# A minibinder against plant SAR1A

The starting design was a 71-residue minibinder that laid its first strand alongside a strand of the target, the GTP-binding protein SAR1A from flowering plants. All structures and binding effects described here came from computational prediction, not experiment.

Target sequence: MLVFWLLSDQVDAVVYLVDAYDKERFAESKKELDALLSDDSLANVPFLILGNKIDIPYAASEDELRFHLGLNNFTTGKGKVNLTDSNVRPLEVFMCSIVRKMGYGDGFKWVSQYIK

Starting design: QPLAVIIKIKKLPGSSGGGEEEAKMREFTRELTEMAMPIIKEAEEEEDEEDKEFVINTSYLPIRVLVKFPQ

The predicted pose of the binder on its target:
């Protein structure tokens, strides 16, 4: 069962969860995210970026994370649903705290509008 | 601690689907939070970086989740 999933290239959405407090690793996180964004099989797949651990003081802000992950020109708007006629896949950044159970609900609600 | 957690979501074939758009989104968020987030939290806290794949059967949007740990 699990092996079957790993052999399947078709996905309907990607969620990329990154530690927003661990700023020293942002360059590595960007490199891995860029590899996913460059994957032809994911070219039309919506991306939800979650910056976790905002409960910790001095964790990166949404703007800081977007900047350090190179997403300033990639995000498509948290209210928009009509991007089918462009070469722009839906992509957005939401900040969250898994420990505090905060923030990711809005992100999953946003991405779900692109999952058919 | 992993560098990142990658969740690939796949809507399962033959899902019942349907229902109101607003209700579907609300139910999807609730079920994903209840079933997937604890698993992701445990994976984030563990040193074991093996990929994990599981299926979450929601009432209206069944999904398959792959948790992948980049090197």
């Amino acid at each position: 069962m699990l092996v079957f999933w790993l052999l399947s290239d078709q996905v309907d959405a990607v969620v990329y969860l990154v530690d927003a407090y661990d700023k020293e690793r942002f360059a590595e996180s960007k490199k891995e995210l860029d590899a996913l964004l460059s994957d032809d099989s994911l070219a039309n797949v919506p991306f939800l970026i979650l910056g976790n651990k905002i409960d910790i003081p001095y964790a990166a802000s949404e703007d800081e994370l977007r900047f350090h992950l190179g997403l300033n020109n990639f995000t498509t708007g948290k209210g928009k649903v009509n991007l089918t006629d462009s070469n722009v896949r839906p992509l957005e950044v939401f900040m969250c705290s898994i420990v505090r159970k905060m923030g990711y609900g809005d992100g999953f609600k946003w991405v779900s509008q692109y999952i058919k | 601690q992993p560098l990142a957690v990658i969740i690939k979501i796949k809507k399962l074939p033959g899902s019942s689907g349907g229902g109101e758009e607003e209700a579907k989104m609300r139910e999807f968020t609730r079920e994903l939070t209840e079933m997937a987030m604890p698993i992701i939290k445990e994976a984030e806290e563990e040193e074991d970086e093996e990929d994990k794949e599981f299926v979450i059967n929601t009432s209206y949007l069944p999904i398959r989740v792959l948790v992948k740990f980049p090197q």

Binder residues V5, I7 and I9 made backbone hydrogen bonds with the target strand spanning D12 to L17. The binder's helix rested against target I98, Y104, F108 and S112, while its other strands reached target W5.

## The first strand and its neighbours

Round 1 tried I9V, which was predicted to diminish binding sharply. The binder's isoleucine had sat against target A13 and paired its backbone with D12 and A13. With valine, no reliable placement emerged. Valine suits strands and is only one carbon smaller, so the contacts did not readily explain so large an effect.

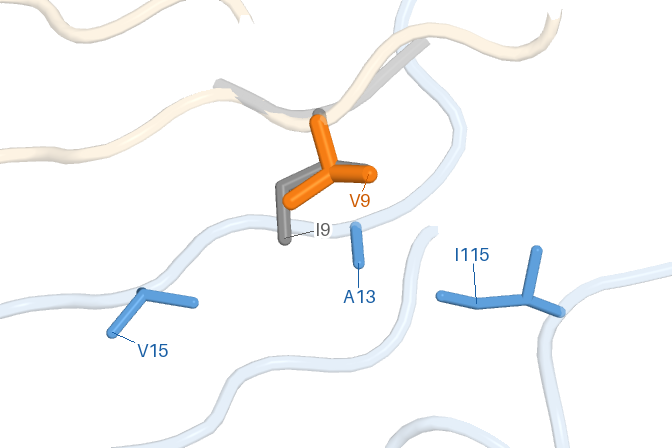
The I9V site with target A13, V15 and I115; in the close-ups, old side chains are gray, new ones orange and target residues blue. Each close-up shows one of several predicted models, with close polar atoms joined by dashes; the text goes by what most predictions agree on, which may be fewer bonds.

In round 2, K11E+M25G also brought a steep fall in predicted binding. Binder K11 had hydrogen-bonded to target D12 and K116, and helix residue M25 had leaned on target S112 and Q113. The variant could not be placed with confidence. Glutamate reversed a charge near an aspartate and glycine removed a side chain from a helix, so either could have been responsible.

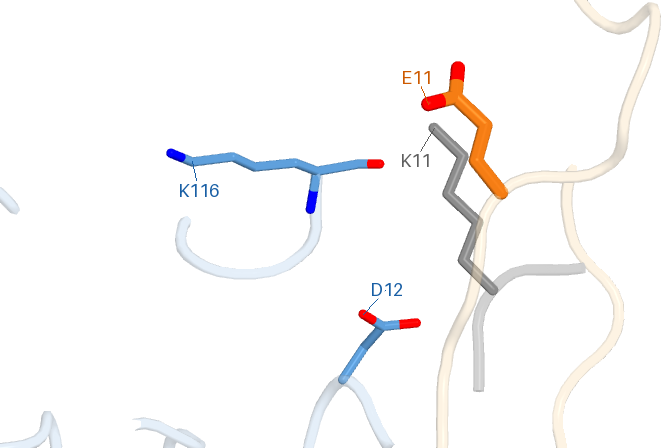
K11E laid onto the earlier design's pose, with target D12 and K116.

Round 3 brought K8M+P62R, predicted to boost binding greatly. On the first strand, methionine kept the lysine's contact with target V11 and added V14, plausibly because an uncharged chain suited those valines. On the third strand, arginine formed a salt bridge with target D9, where proline had made no lasting contact. The credit could not be divided, and both changes entered the working design.

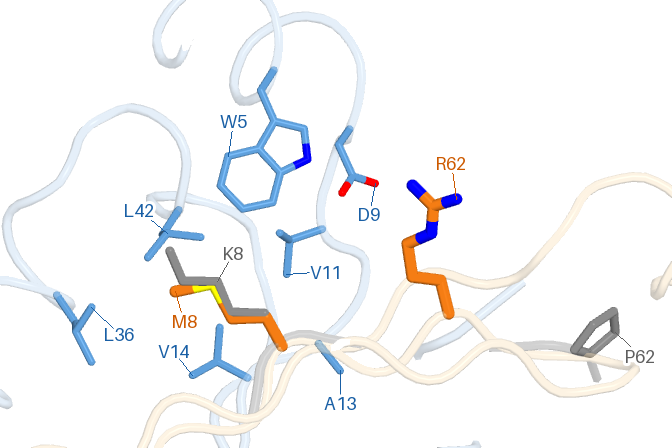
K8M+P62R with target residues including D9, V11 and V14.

With L3Y+I7E+E44Y in round 4, predicted binding dropped heavily. Binder position 3 lost target E28 and S29, and position 7 lost its backbone pairing with target V15. In the helix, Y44 exchanged a hydrogen bond to target N52 for contact with L17 and I98. The binder shifted and its V5 came away from target L17, suggesting that the new helix contacts could not compensate for disrupted strand pairing.

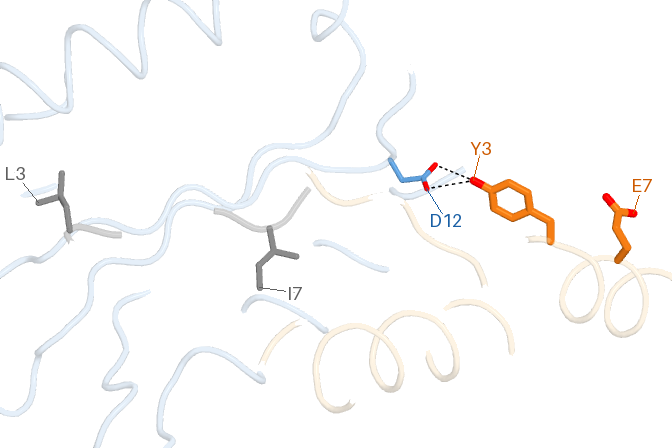
L3Y+I7E with target D12, the old binder laid onto the new pose.

Round 5, M8L+I9Y+K10L, was predicted to diminish binding severely. Binder L8 only grazed the target strand. Y9 gave up the backbone bonds to target D12 and A13 and met W5, L6 and V11 instead, while L10 took over the contact with A13. The strand seemed to have slipped out of register, though no single change could be blamed.

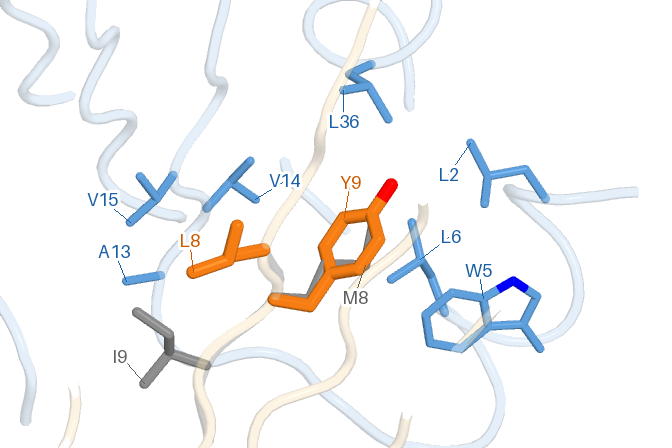
M8L+I9Y with target residues including W5, L6, A13 and V14.

## The sheet face and the helix

Round 6 combined I6W+R62Q and left predicted binding essentially unchanged. The binder's tryptophan kept the isoleucine's contacts with target Y16, E32 and L36 and added L2. Glutamine lost the salt bridge to target D9. Either that bridge mattered little or the effects cancelled, and the pair was not kept.

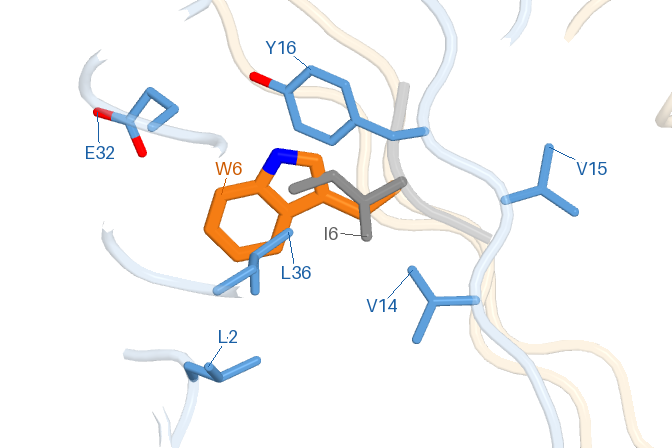
I6W with target residues including L2, Y16, E32 and L36.

R62F alone, in round 7, was predicted to boost binding. It traded the salt bridge with target D9 for a nonpolar contact with target L7, which may have been worth more than an exposed charge pair. The binder's helix also rearranged its contacts, with M35 reaching target L50 and M37 leaving I98, so the benefit need not have been local. F62 joined M8 in the working design.

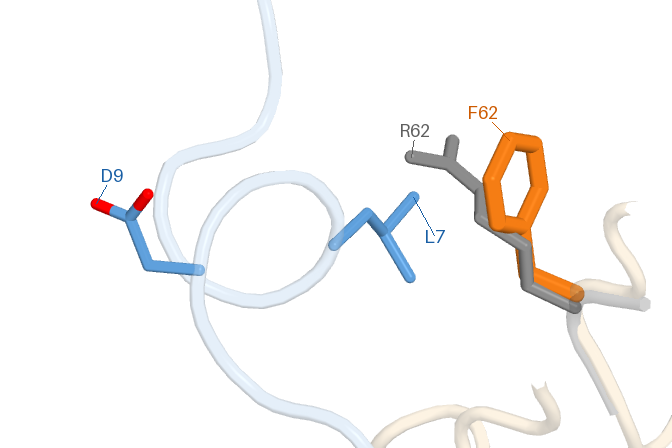
R62F with target L7 and D9.

Predicted binding held steady in round 8, with M35F+F62Q. In the binder's helix, phenylalanine kept the methionine's contacts with target L50, I98, Y104 and F108 and added L17, while Q62 lost target L7. A gain at one site might have offset a loss at the other, or the L7 contact was dispensable. The working design stayed as it was.

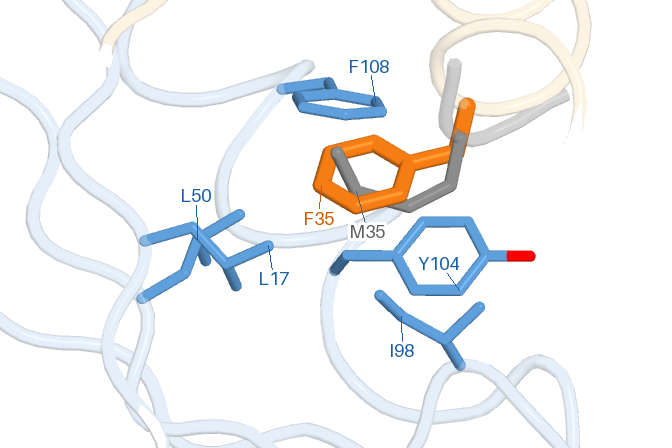
M35F with target L17, L50, I98, Y104 and F108.

Round 9 tested I6A, which made no appreciable difference to predicted binding. Alanine gave up target Y16, E32 and L36 and touched only L2, while binder M8 picked up target V14. Together with the tryptophan result, this suggested that position 6 tolerated very different sizes. Isoleucine was retained.

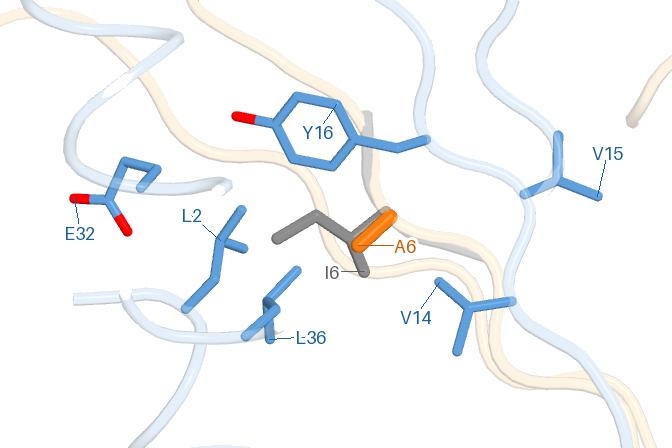
I6A with target residues including L2, Y16, E32 and L36.

M8F, in round 10, was predicted to diminish binding. The ring reached target V14 and L36 as well as V11, but the binder shifted, and its helix lost contacts with target F108 and V111. A rigid ring probably fitted less easily here than flexible methionine, despite touching more of the target.

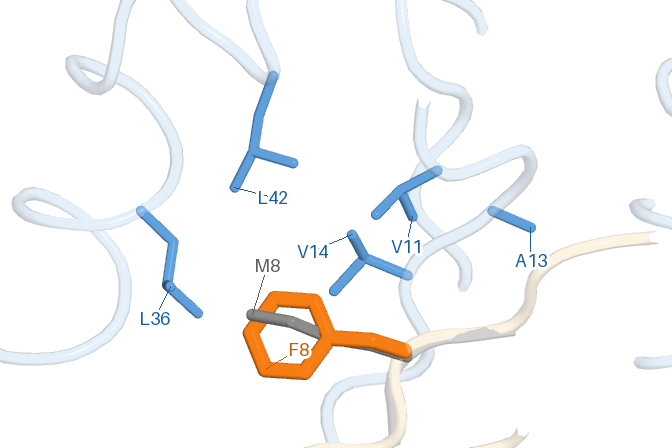
M8F with target residues including V11, V14 and L36.

## Along the strand and the rim

Round 11 introduced K10R+L12Y+E34K, with predicted binding about the same. At the end of the binder's first strand, R10 left target L7 for Q10 and a salt bridge with D9. Loop position 12 stayed clear of the target. In the helix, K34 lost the glutamate's contact with target K101 and its hydrogen bond to Y104. These polar exchanges apparently amounted to little, and none was adopted.

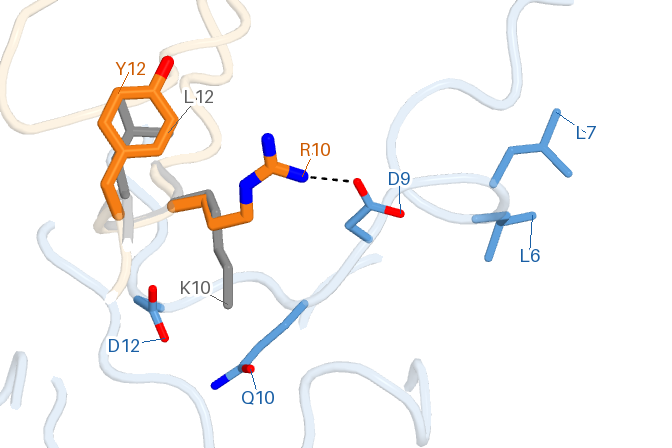
K10R+L12Y with target residues including L7, D9 and Q10.

In round 12, I9N was predicted to diminish binding. Asparagine lost the backbone bonds to target D12 and A13 and merely brushed Q10 and D12. The binder slid, so that its A4 replaced V5 as the partner of target L17. Considering valine and tyrosine too, isoleucine's particular size and nonpolar shape seemed to help hold the strand in register.

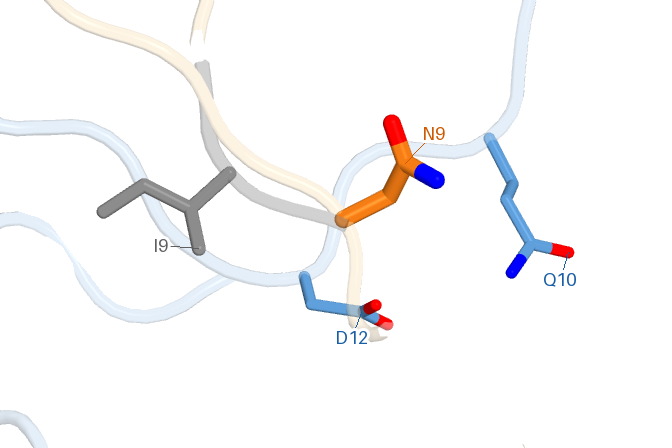
I9N with target Q10 and D12, the old binder laid onto the new pose.

A large loss of predicted binding followed V5P+I6A+M35F in round 13. No dependable complex was obtained. The changes at binder positions 6 and 35 had been tolerated in earlier rounds, making proline the likeliest cause, though it was never tested alone. Binder V5 had paired with target L17, and proline lacks the backbone NH that such pairing uses.

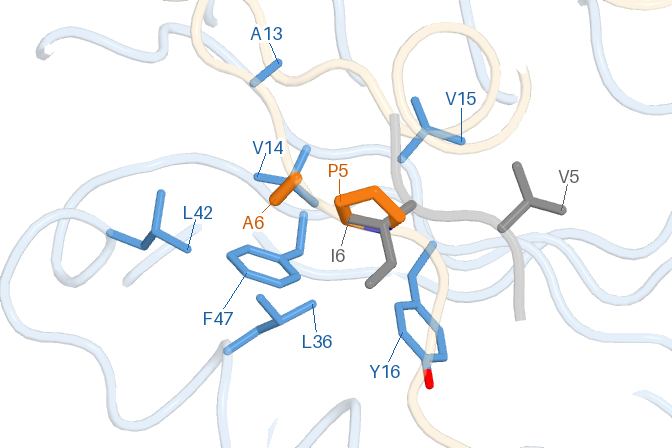
V5P+I6A laid onto the earlier design's pose, with target residues including V14, V15, Y16 and L36.

Round 14's E34D was predicted to leave binding much as it was. The shorter acid on the binder's helix no longer reached target K101 or Y104. As with lysine at this position, losing those contacts appeared to cost little. Glutamate stayed.

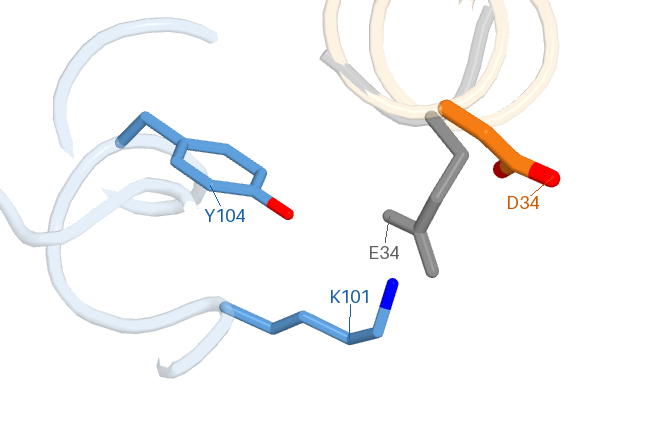
E34D with target K101 and Y104.

For L3K+I6F, in round 15, the prediction was diminished binding. Binder L3 had lain against target R25, E28 and S29; lysine instead made a backbone hydrogen bond to S29 and a salt bridge with E32. F6 met the same target residues as isoleucine had. Given the tolerance at position 6, losing the leucine's fit was the more plausible cause, but it was not isolated.

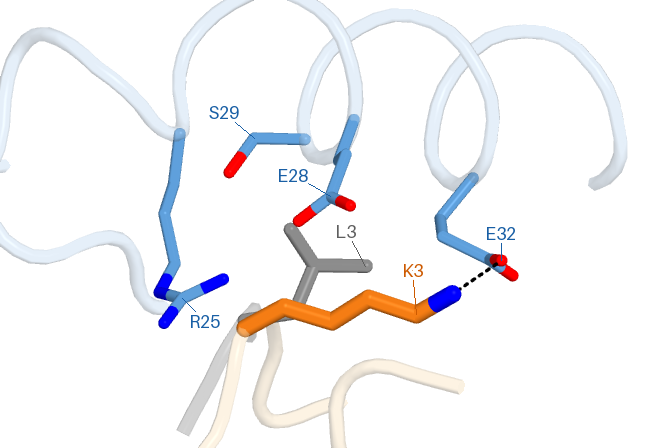
L3K with target R25, E28, S29 and E32.

## The helix beside target F108

Round 16 tried F28L+L32F+P70N, which was predicted to boost binding. Binder F28 had covered target F108, V111, S112 and I115, whereas leucine only skimmed F108 and I115. One helical turn along, F32 kept the contact with target F108 and added V15. In the binder's tail, N70 loosened the proline's contact with target R25. Elsewhere, binder I9 reached target F108 and binder E22 formed a salt bridge with target K109. Moving the ring may have knitted the helix and paired strands together better, although the changes were not tested separately. All three were kept.

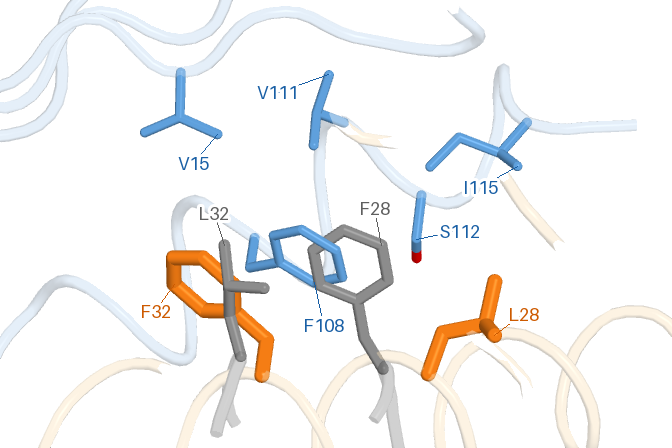
F28L+L32F with target V15, F108, V111, S112 and I115.

## What the target asks of a binder

The best design overall carried K8M+F28L+L32F+P62F+P70N and was predicted to bind far better than the start, with a confidently modelled interface.

Final design: QPLAVIIMIKKLPGSSGGGEEEAKMRELTREFTEMAMPIIKEAEEEEDEEDKEFVINTSYLFIRVLVKFNQ

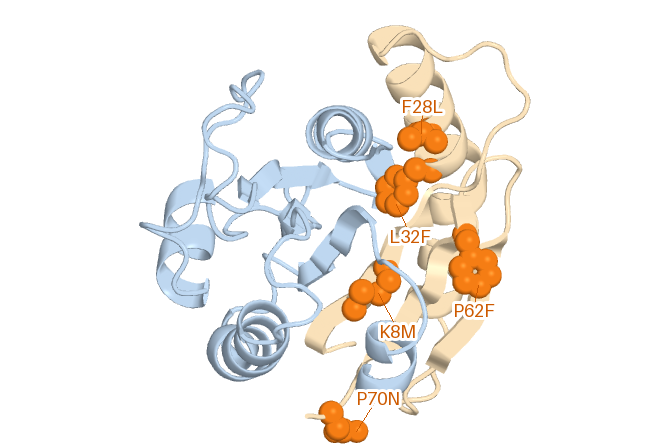
The whole final complex, with the target pale blue, the binder pale orange and side chains that differ from the start as orange spheres.

The predictions favored an intact strand pairing, with binder V5, I7 and I9 bonded to target L17, V15, A13 and D12. They preferred isoleucine at binder position 9 and flexible, nonpolar methionine at 8, beside target V11 and V14. Phenylalanine was favored over arginine at 62 and, as part of a combination, at 32 against target V15 and F108. Binder L3, K11 and M25 seemed worth preserving, though they were only changed in combination. Positions 6 and 34 were more forgiving.

The predictions argued against valine or asparagine at binder position 9 and phenylalanine at 8, and less directly against proline at 5 or glutamate at 7. Extra salt bridges and larger side chains brought no dependable predicted gain, and every variant that disrupted the strand pairing was predicted to bind less well.